# Side-chain recognition between a nanobody and a DUF3572 protein

The target, a DUF3572 domain-containing protein from Alphaproteobacteria: MNQELADITALQAVAYLLSDEKRISWLLGETGLSSDELRLSPDNPDILAGILDFLLAHEEILIDFCACNELDPNLLQQIRPFFPGAYQEFHTP

The starting nanobody (VHH): EVQLQASGGGFVQPGGSLRLSCAASGYIDGNTVIGWFRQAPGKEREFVSAITWAIDAITYYADSVKGRFTISRDNSKNTVYLQMNSLRAEDTATYYCAPLTLVTRAYYRDDEDYWGQGTQVTVSS

A model of the two together, with the target as the first chain:
């Protein structure tokens, strides 16, 4: 596991969310991000961290994202520390 | 499953330019992210750039190529391009294009990679 692979995996999460208007609306409503911030997310580690936290907080869409990308659902927890704010203690598995 | 073929490599002098093509055969859905990767002899394969296939294309670049390389796509031709400018000797490698799912599946599941044939880029004076 390295930063490059974490970045690649995070980009897949961005693409997954951007492919469905309902997913976009839910993300923006819950996180407070703007559509412009989401489009710039690949170059902003703080925004990528928020996107990962959104998926990690929502098991149903996390499982669907992982199925679409043939990933183990536990992988997002493993890449999360490569992005800002990794040491929060709450509903993170 | 989409099949991708990289082409357009060649020999260039430092500071020169090349444009690589990645032609897809088959359907590309909106979740798809297509990436460029490269591997120099004796080195690990490394990520170069990626582009999403959704209506709003999102692009991403590794730090080593930012400002010099531009990724783009032409949906009517089912093709992704990598415009490489200001080429340096360290850009010498075999370049591959692949969906990111291939890459993450190969790494996380310890599966064998099927990268297909790449295209050789050689930057030498």

The site is mostly helical. The binder's framework and CDR3 lie against target I8 and L11, CDR3 also reaches target M1 and L71, and CDR2 meets target L18, R39 and P42. Residues are numbered sequentially along each chain, without an antibody numbering scheme, and all mutations are in the binder. Every structure and outcome here is a computed prediction, with no assay behind it.

1. Y107E/R109L replaces a tyrosine that rests on target M1 and L5 and hydrogen-bonds to the M1 backbone, and an arginine that grazes target E70. The variant ranks worse than the start and is dropped. Neither new residue keeps a steady contact, and losing the ring's packing is a plausible cause.

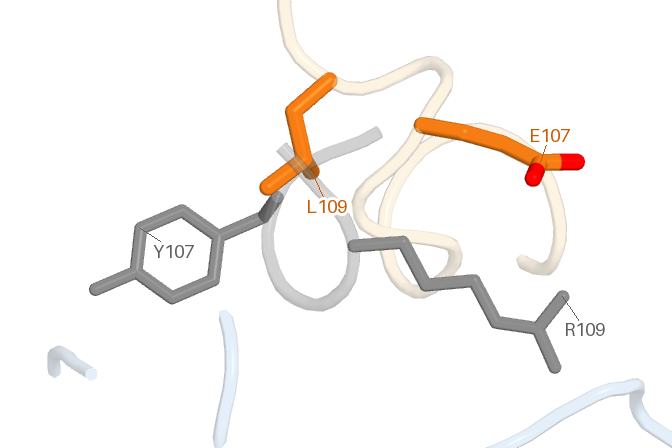
Y107E/R109L with the old binder overlaid on the new pose, old side chains gray and new ones orange; target residues, elsewhere blue, are too distant to appear. Each close-up shows one of several predicted models, with close polar atoms joined by dashes; only those that persist from model to model count as bonds in the text.

2. G30K/T101G/R105S alters a glycine near target A15 and S19, a threonine against target N69, and an arginine salt-bridged to target E70. It underperforms the start in silico. K30 hydrogen-bonds to the backbone of target S19, but G101 and S105 make only glancing contact, so the CDR3 losses may outweigh that gain.

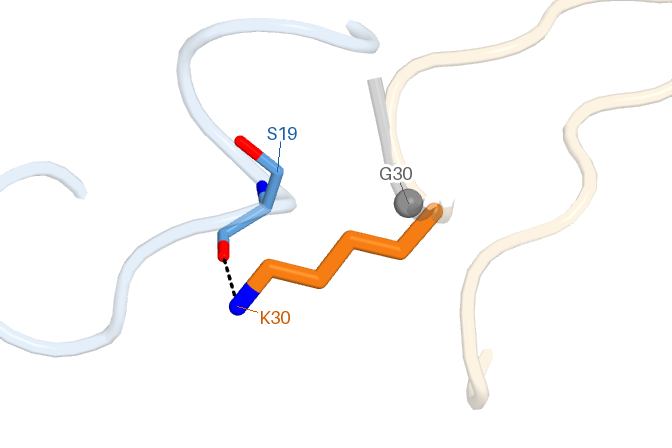
G30K beside target S19.

3. I58F/T104I changes an isoleucine lying on target L18, R39 and P42, and a threonine hydrogen-bonded to target Q12. The variant is superior by the score and becomes the best design so far. F58 additionally reaches target V14 and L38, while I104 settles against target I8, T9 and L71. Both probably bury more nonpolar surface, though their shares cannot be separated.

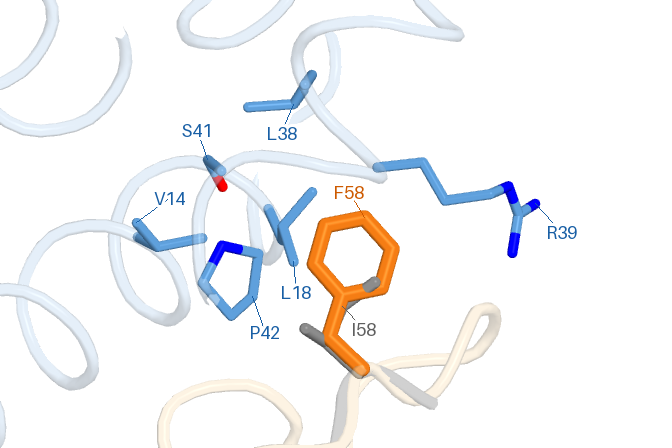
I58F among target V14, L18, L38, R39 and P42.

4. L100W enlarges a leucine that sits on target I8 and L11. It ranks far worse than the best design so far and is discarded. W100 contacts target L5 and I8 and hydrogen-bonds to target T9, but leaves L11. Binder F37 also loses target I8, and binder F47 its backbone hydrogen bond to target E4, suggesting that the bulky indole disturbs the neighboring framework's fit.

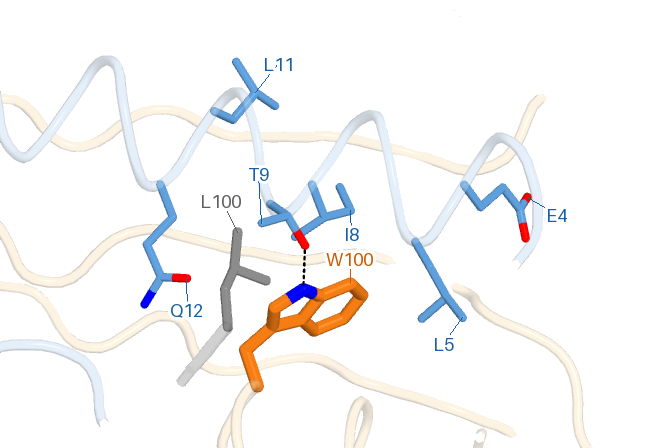
L100W with target L5, I8, T9 and L11.

5. V33T/I104P/R105Q replaces a valine against target Q12, the isoleucine on target I8, T9 and L71, and an arginine that touches target E70 and hydrogen-bonds to the N69 backbone. The result is far inferior by the score and is not kept. All three new residues merely skim the target. Proline may also distort CDR3, but no single mutation can be blamed.

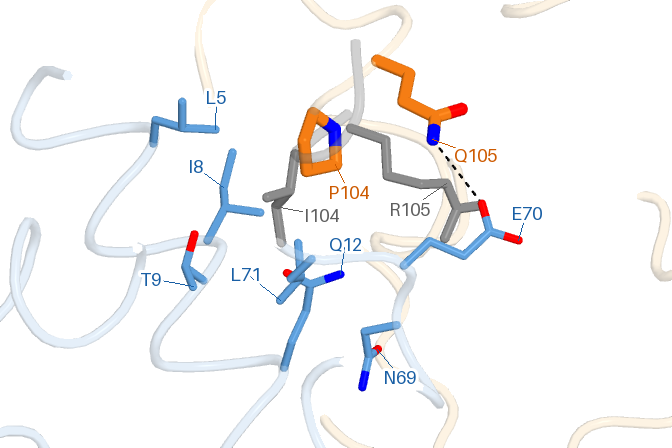
I104P/R105Q near target I8, T9, Q12, N69, E70 and L71.

6. I104E alone puts a carboxylate in place of the isoleucine touching target I8, T9 and L71. It underperforms by a wide margin in silico and is dropped. E104 retains only L71, and binder N31 loses its hydrogen bonds to target Q12 and N69. This largely nonpolar patch probably offers little to offset stripping water from a charge.

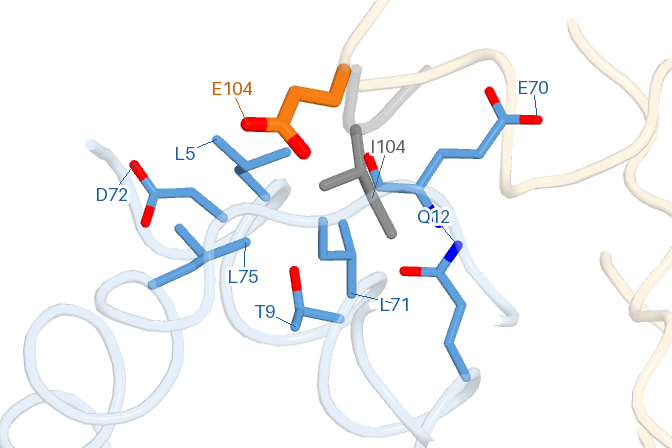
I104E near target L5, T9, Q12 and L71.

7. I104D/R105N/Y107F changes the same isoleucine, the arginine at target N69 and E70, and the tyrosine on target M1 and L5. It ranks far worse than the best design so far. The pose shifts: D104 has no steady partner, N105 brushes target L5, and F107 lies on target L5 and I8. The result fits an intolerance of acid at 104, although the other mutations may contribute.

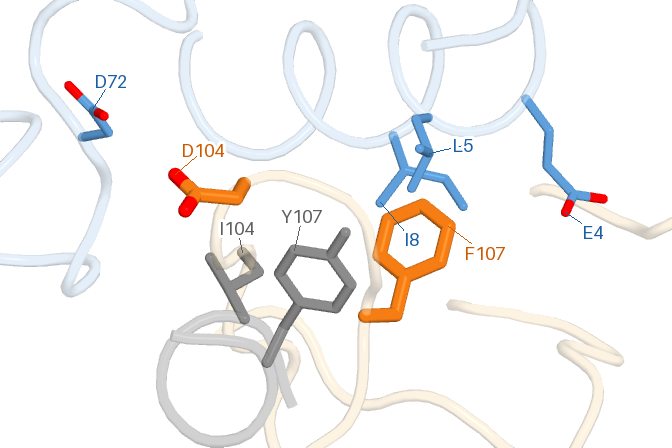
I104D/Y107F near target E4, L5, I8 and D72, with the old binder overlaid on the new pose.

8. L100N exchanges the leucine on target I8 and L11 for a polar residue of similar size. The variant is inferior by the score and is set aside. N100 keeps I8 but loses L11. Taken with L100W, this suggests that the position needs both nonpolar character and a particular size.

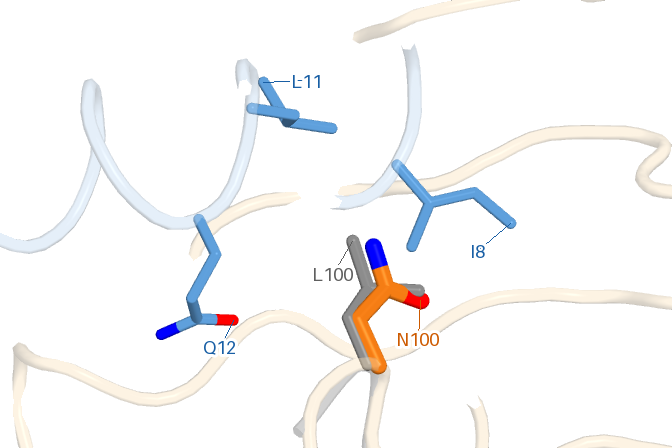
L100N with target I8, L11 and Q12.

9. G30H/I104H replaces the glycine near target A15 and S19 and the isoleucine on target I8, T9 and L71. It underperforms the best design so far in silico. H30 touches target S19, while H104 contacts target L5 and L71 and hydrogen-bonds to target T9 and Q12. These bonds may not repay the loss of packing on I8 and of binder N31's hydrogen bonds.

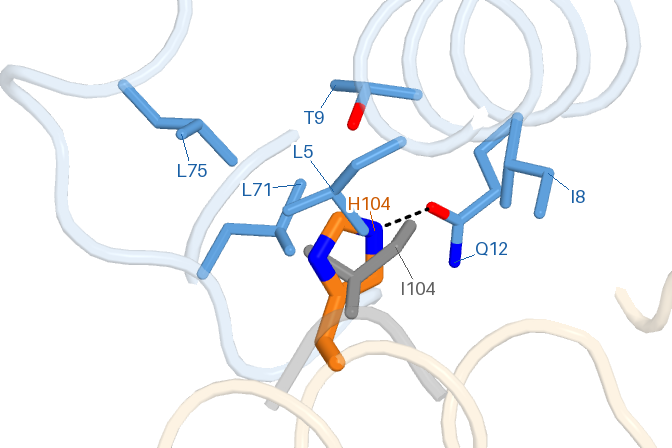
I104H among target L5, I8, T9, Q12 and L71.

10. F58L/I104E pairs the glutamate of variant 6 with removal of the ring that spans target V14, L18, L38, R39 and P42. It ranks far worse and is discarded. L58 falls short of V14 and L38, and E104 hydrogen-bonds to target T9 but loses I8. Since I104E alone causes a large drop, the cost of F58L is uncertain.

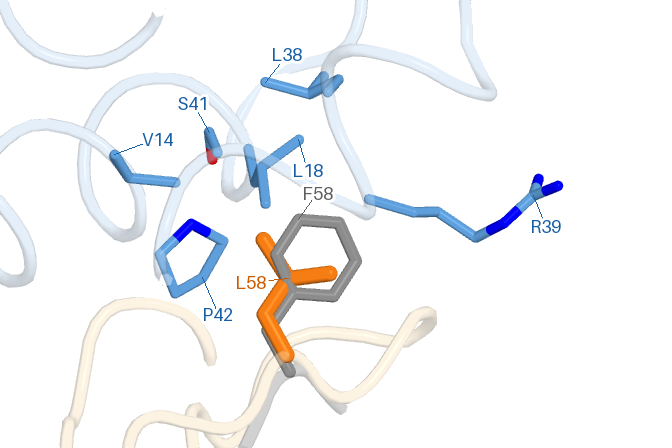
F58L among target V14, L18, L38, R39 and P42.

11. N31L/V33L/F58I alters an asparagine hydrogen-bonded to target Q12 and N69, the valine against Q12, and the same phenylalanine. The variant is inferior by the score and is not retained. L31 gains target Y16 and C68, and L33 gains target A15, but I58 misses target V14 and L38. The ring's reach may matter more than the added CDR1 packing.

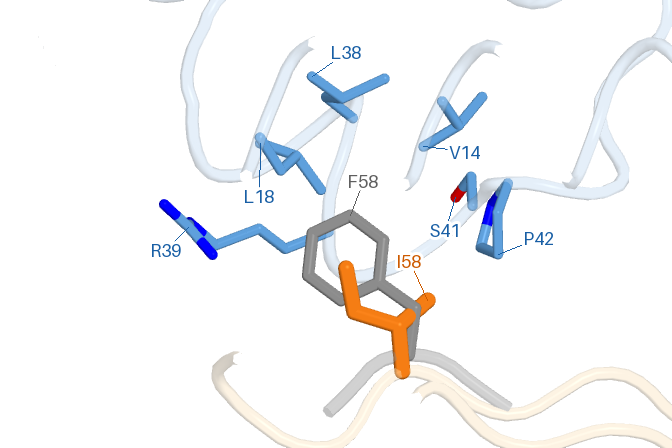
F58I with target V14, L18, L38, R39 and P42.

12. D29S/T101G/I104S changes an aspartate with no steady contact, the threonine on target Q12 and N69, and the isoleucine on target I8, T9 and L71. It heavily underperforms the best design so far in silico. S29 remains unengaged, G101 grazes Q12, and S104 offers only a hydrogen bond to Q12. The smaller residues probably leave CDR3 underpacked.

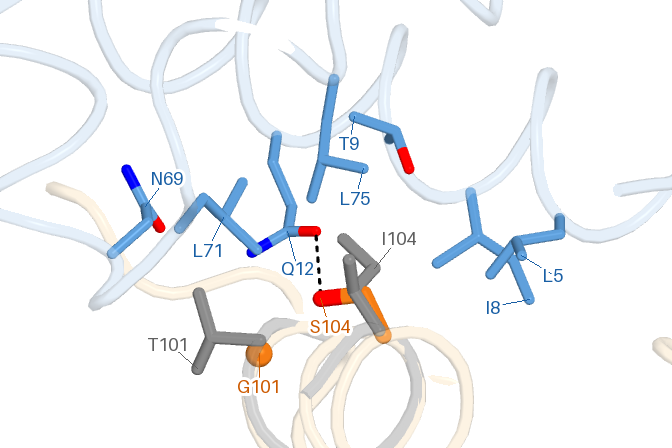
I104S/T101G near target I8, T9, Q12, N69 and L71.

13. V33T/L100V replaces the valine against target Q12 and the leucine on target I8 and L11. It ranks worse, leaving variant 3 in place. T33 touches L11 and hydrogen-bonds to Q12, while V100 contacts only Q12. Valine appears too short to cover the nonpolar pair, though its effect is not isolated.

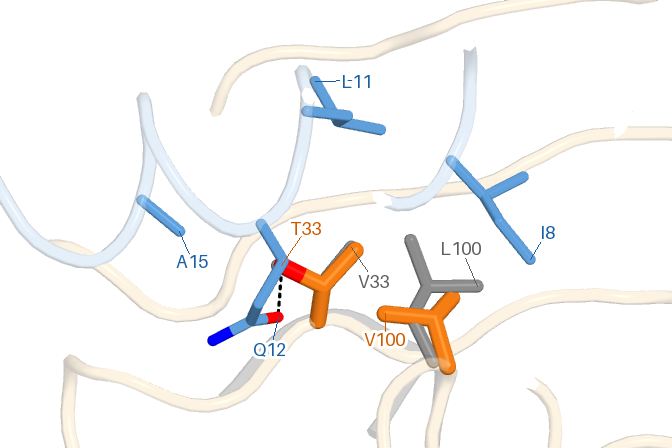
V33T/L100V with target I8, L11, Q12 and A15.

14. D56L replaces an aspartate that forms a salt bridge with target R39 in the starting design but only brushes target L18 in variant 3. It outperforms variant 3 in silico and is carried forward. L56 lies against target L18, S35 and R39, and both it and binder I55 form main-chain hydrogen bonds with the L18 backbone. The nonpolar side chain probably lets CDR2 settle close enough for this pairing.

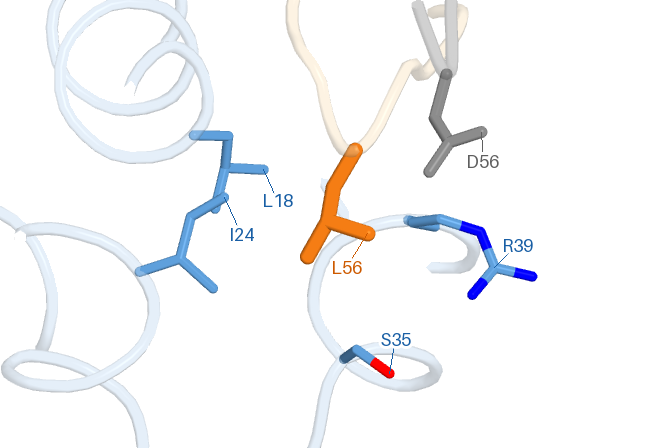
D56L among target L18, I24, S35 and R39.

15. N31A/T52S/Y108L changes the asparagine bonded to target Q12 and N69, a threonine grazing target A15, and a tyrosine now hydrogen-bonded to target D72. It ranks better than variant 14 and becomes the best design so far. A31 keeps the backbone hydrogen bond to Q12, S52 has no steady contact, and L108 rests on target L75. Binder F58 gains target L11 while losing L18, and binder I104 gains target L5. Smaller side chains may allow closer seating, but the contacts single out no cause.

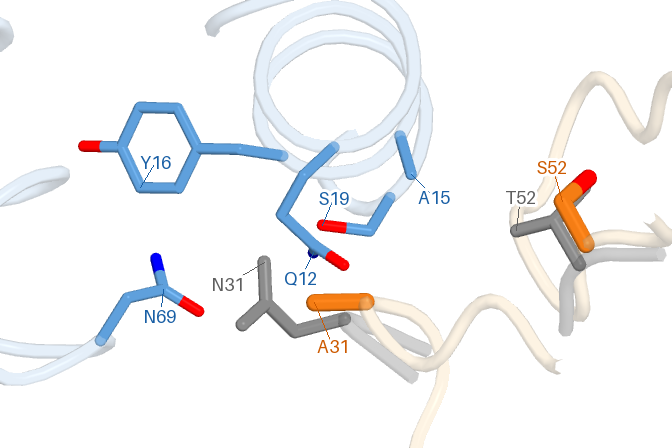
N31A/T52S near target Q12, A15, Y16, S19 and N69.

16. I55V/L56D/T101G alters an isoleucine on target S19, D20, E21 and I24, a leucine on target L18, I24 and S35, and the threonine on target Q12 and N69. It is inferior to variant 15 by the score and is dropped. V55 loses steady contact, D56 touches only target R39, and G101 skims its former partners. Both main-chain bonds to L18 disappear, consistent with leucine at 56 supporting them, although the three mutations are not separated.

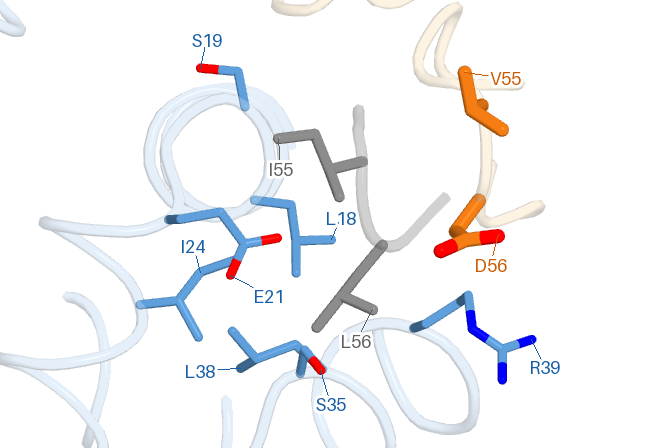
L56D/I55V near target L18, S19, E21, I24, S35 and R39.

The best design overall is variant 15, which carries N31A/T52S/D56L/I58F/T104I/Y108L, ranks far better than the start and has a confidently predicted interface.

Its sequence: EVQLQASGGGFVQPGGSLRLSCAASGYIDGATVIGWFRQAPGKEREFVSAISWAILAFTYYADSVKGRFTISRDNSKNTVYLQMNSLRAEDTATYYCAPLTLVIRAYLRDDEDYWGQGTQVTVSS

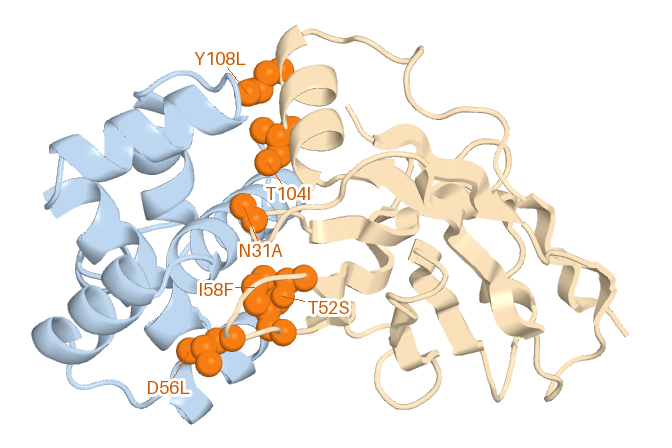
The final complex, with the target pale blue, the binder pale orange, and side chains that differ from the start as orange spheres.

The predictions favor a binder that covers two nonpolar regions of this target with well-fitted side chains. At target L5, I8, L11 and L71, they favor leucine at binder position 100 and isoleucine at 104, flanked by framework F37 and F47. From target V14 to P42, they favor phenylalanine at binder 58 and leucine at 56, with binder I55 and L56 bonding to the backbone of target L18. Binder T101, R105 and Y107 persist in the best design, as does the salt bridge from binder K66 to target D43, though none is tested alone.

The predictions disfavor acidic or other polar residues at binder 104, a bulky, polar or shortened side chain at 100, and aspartate at 56. Glycine at 101 appears only in lower-ranked variants, always alongside other mutations. Across these variants, a new hydrogen bond does not appear to compensate for lost nonpolar packing.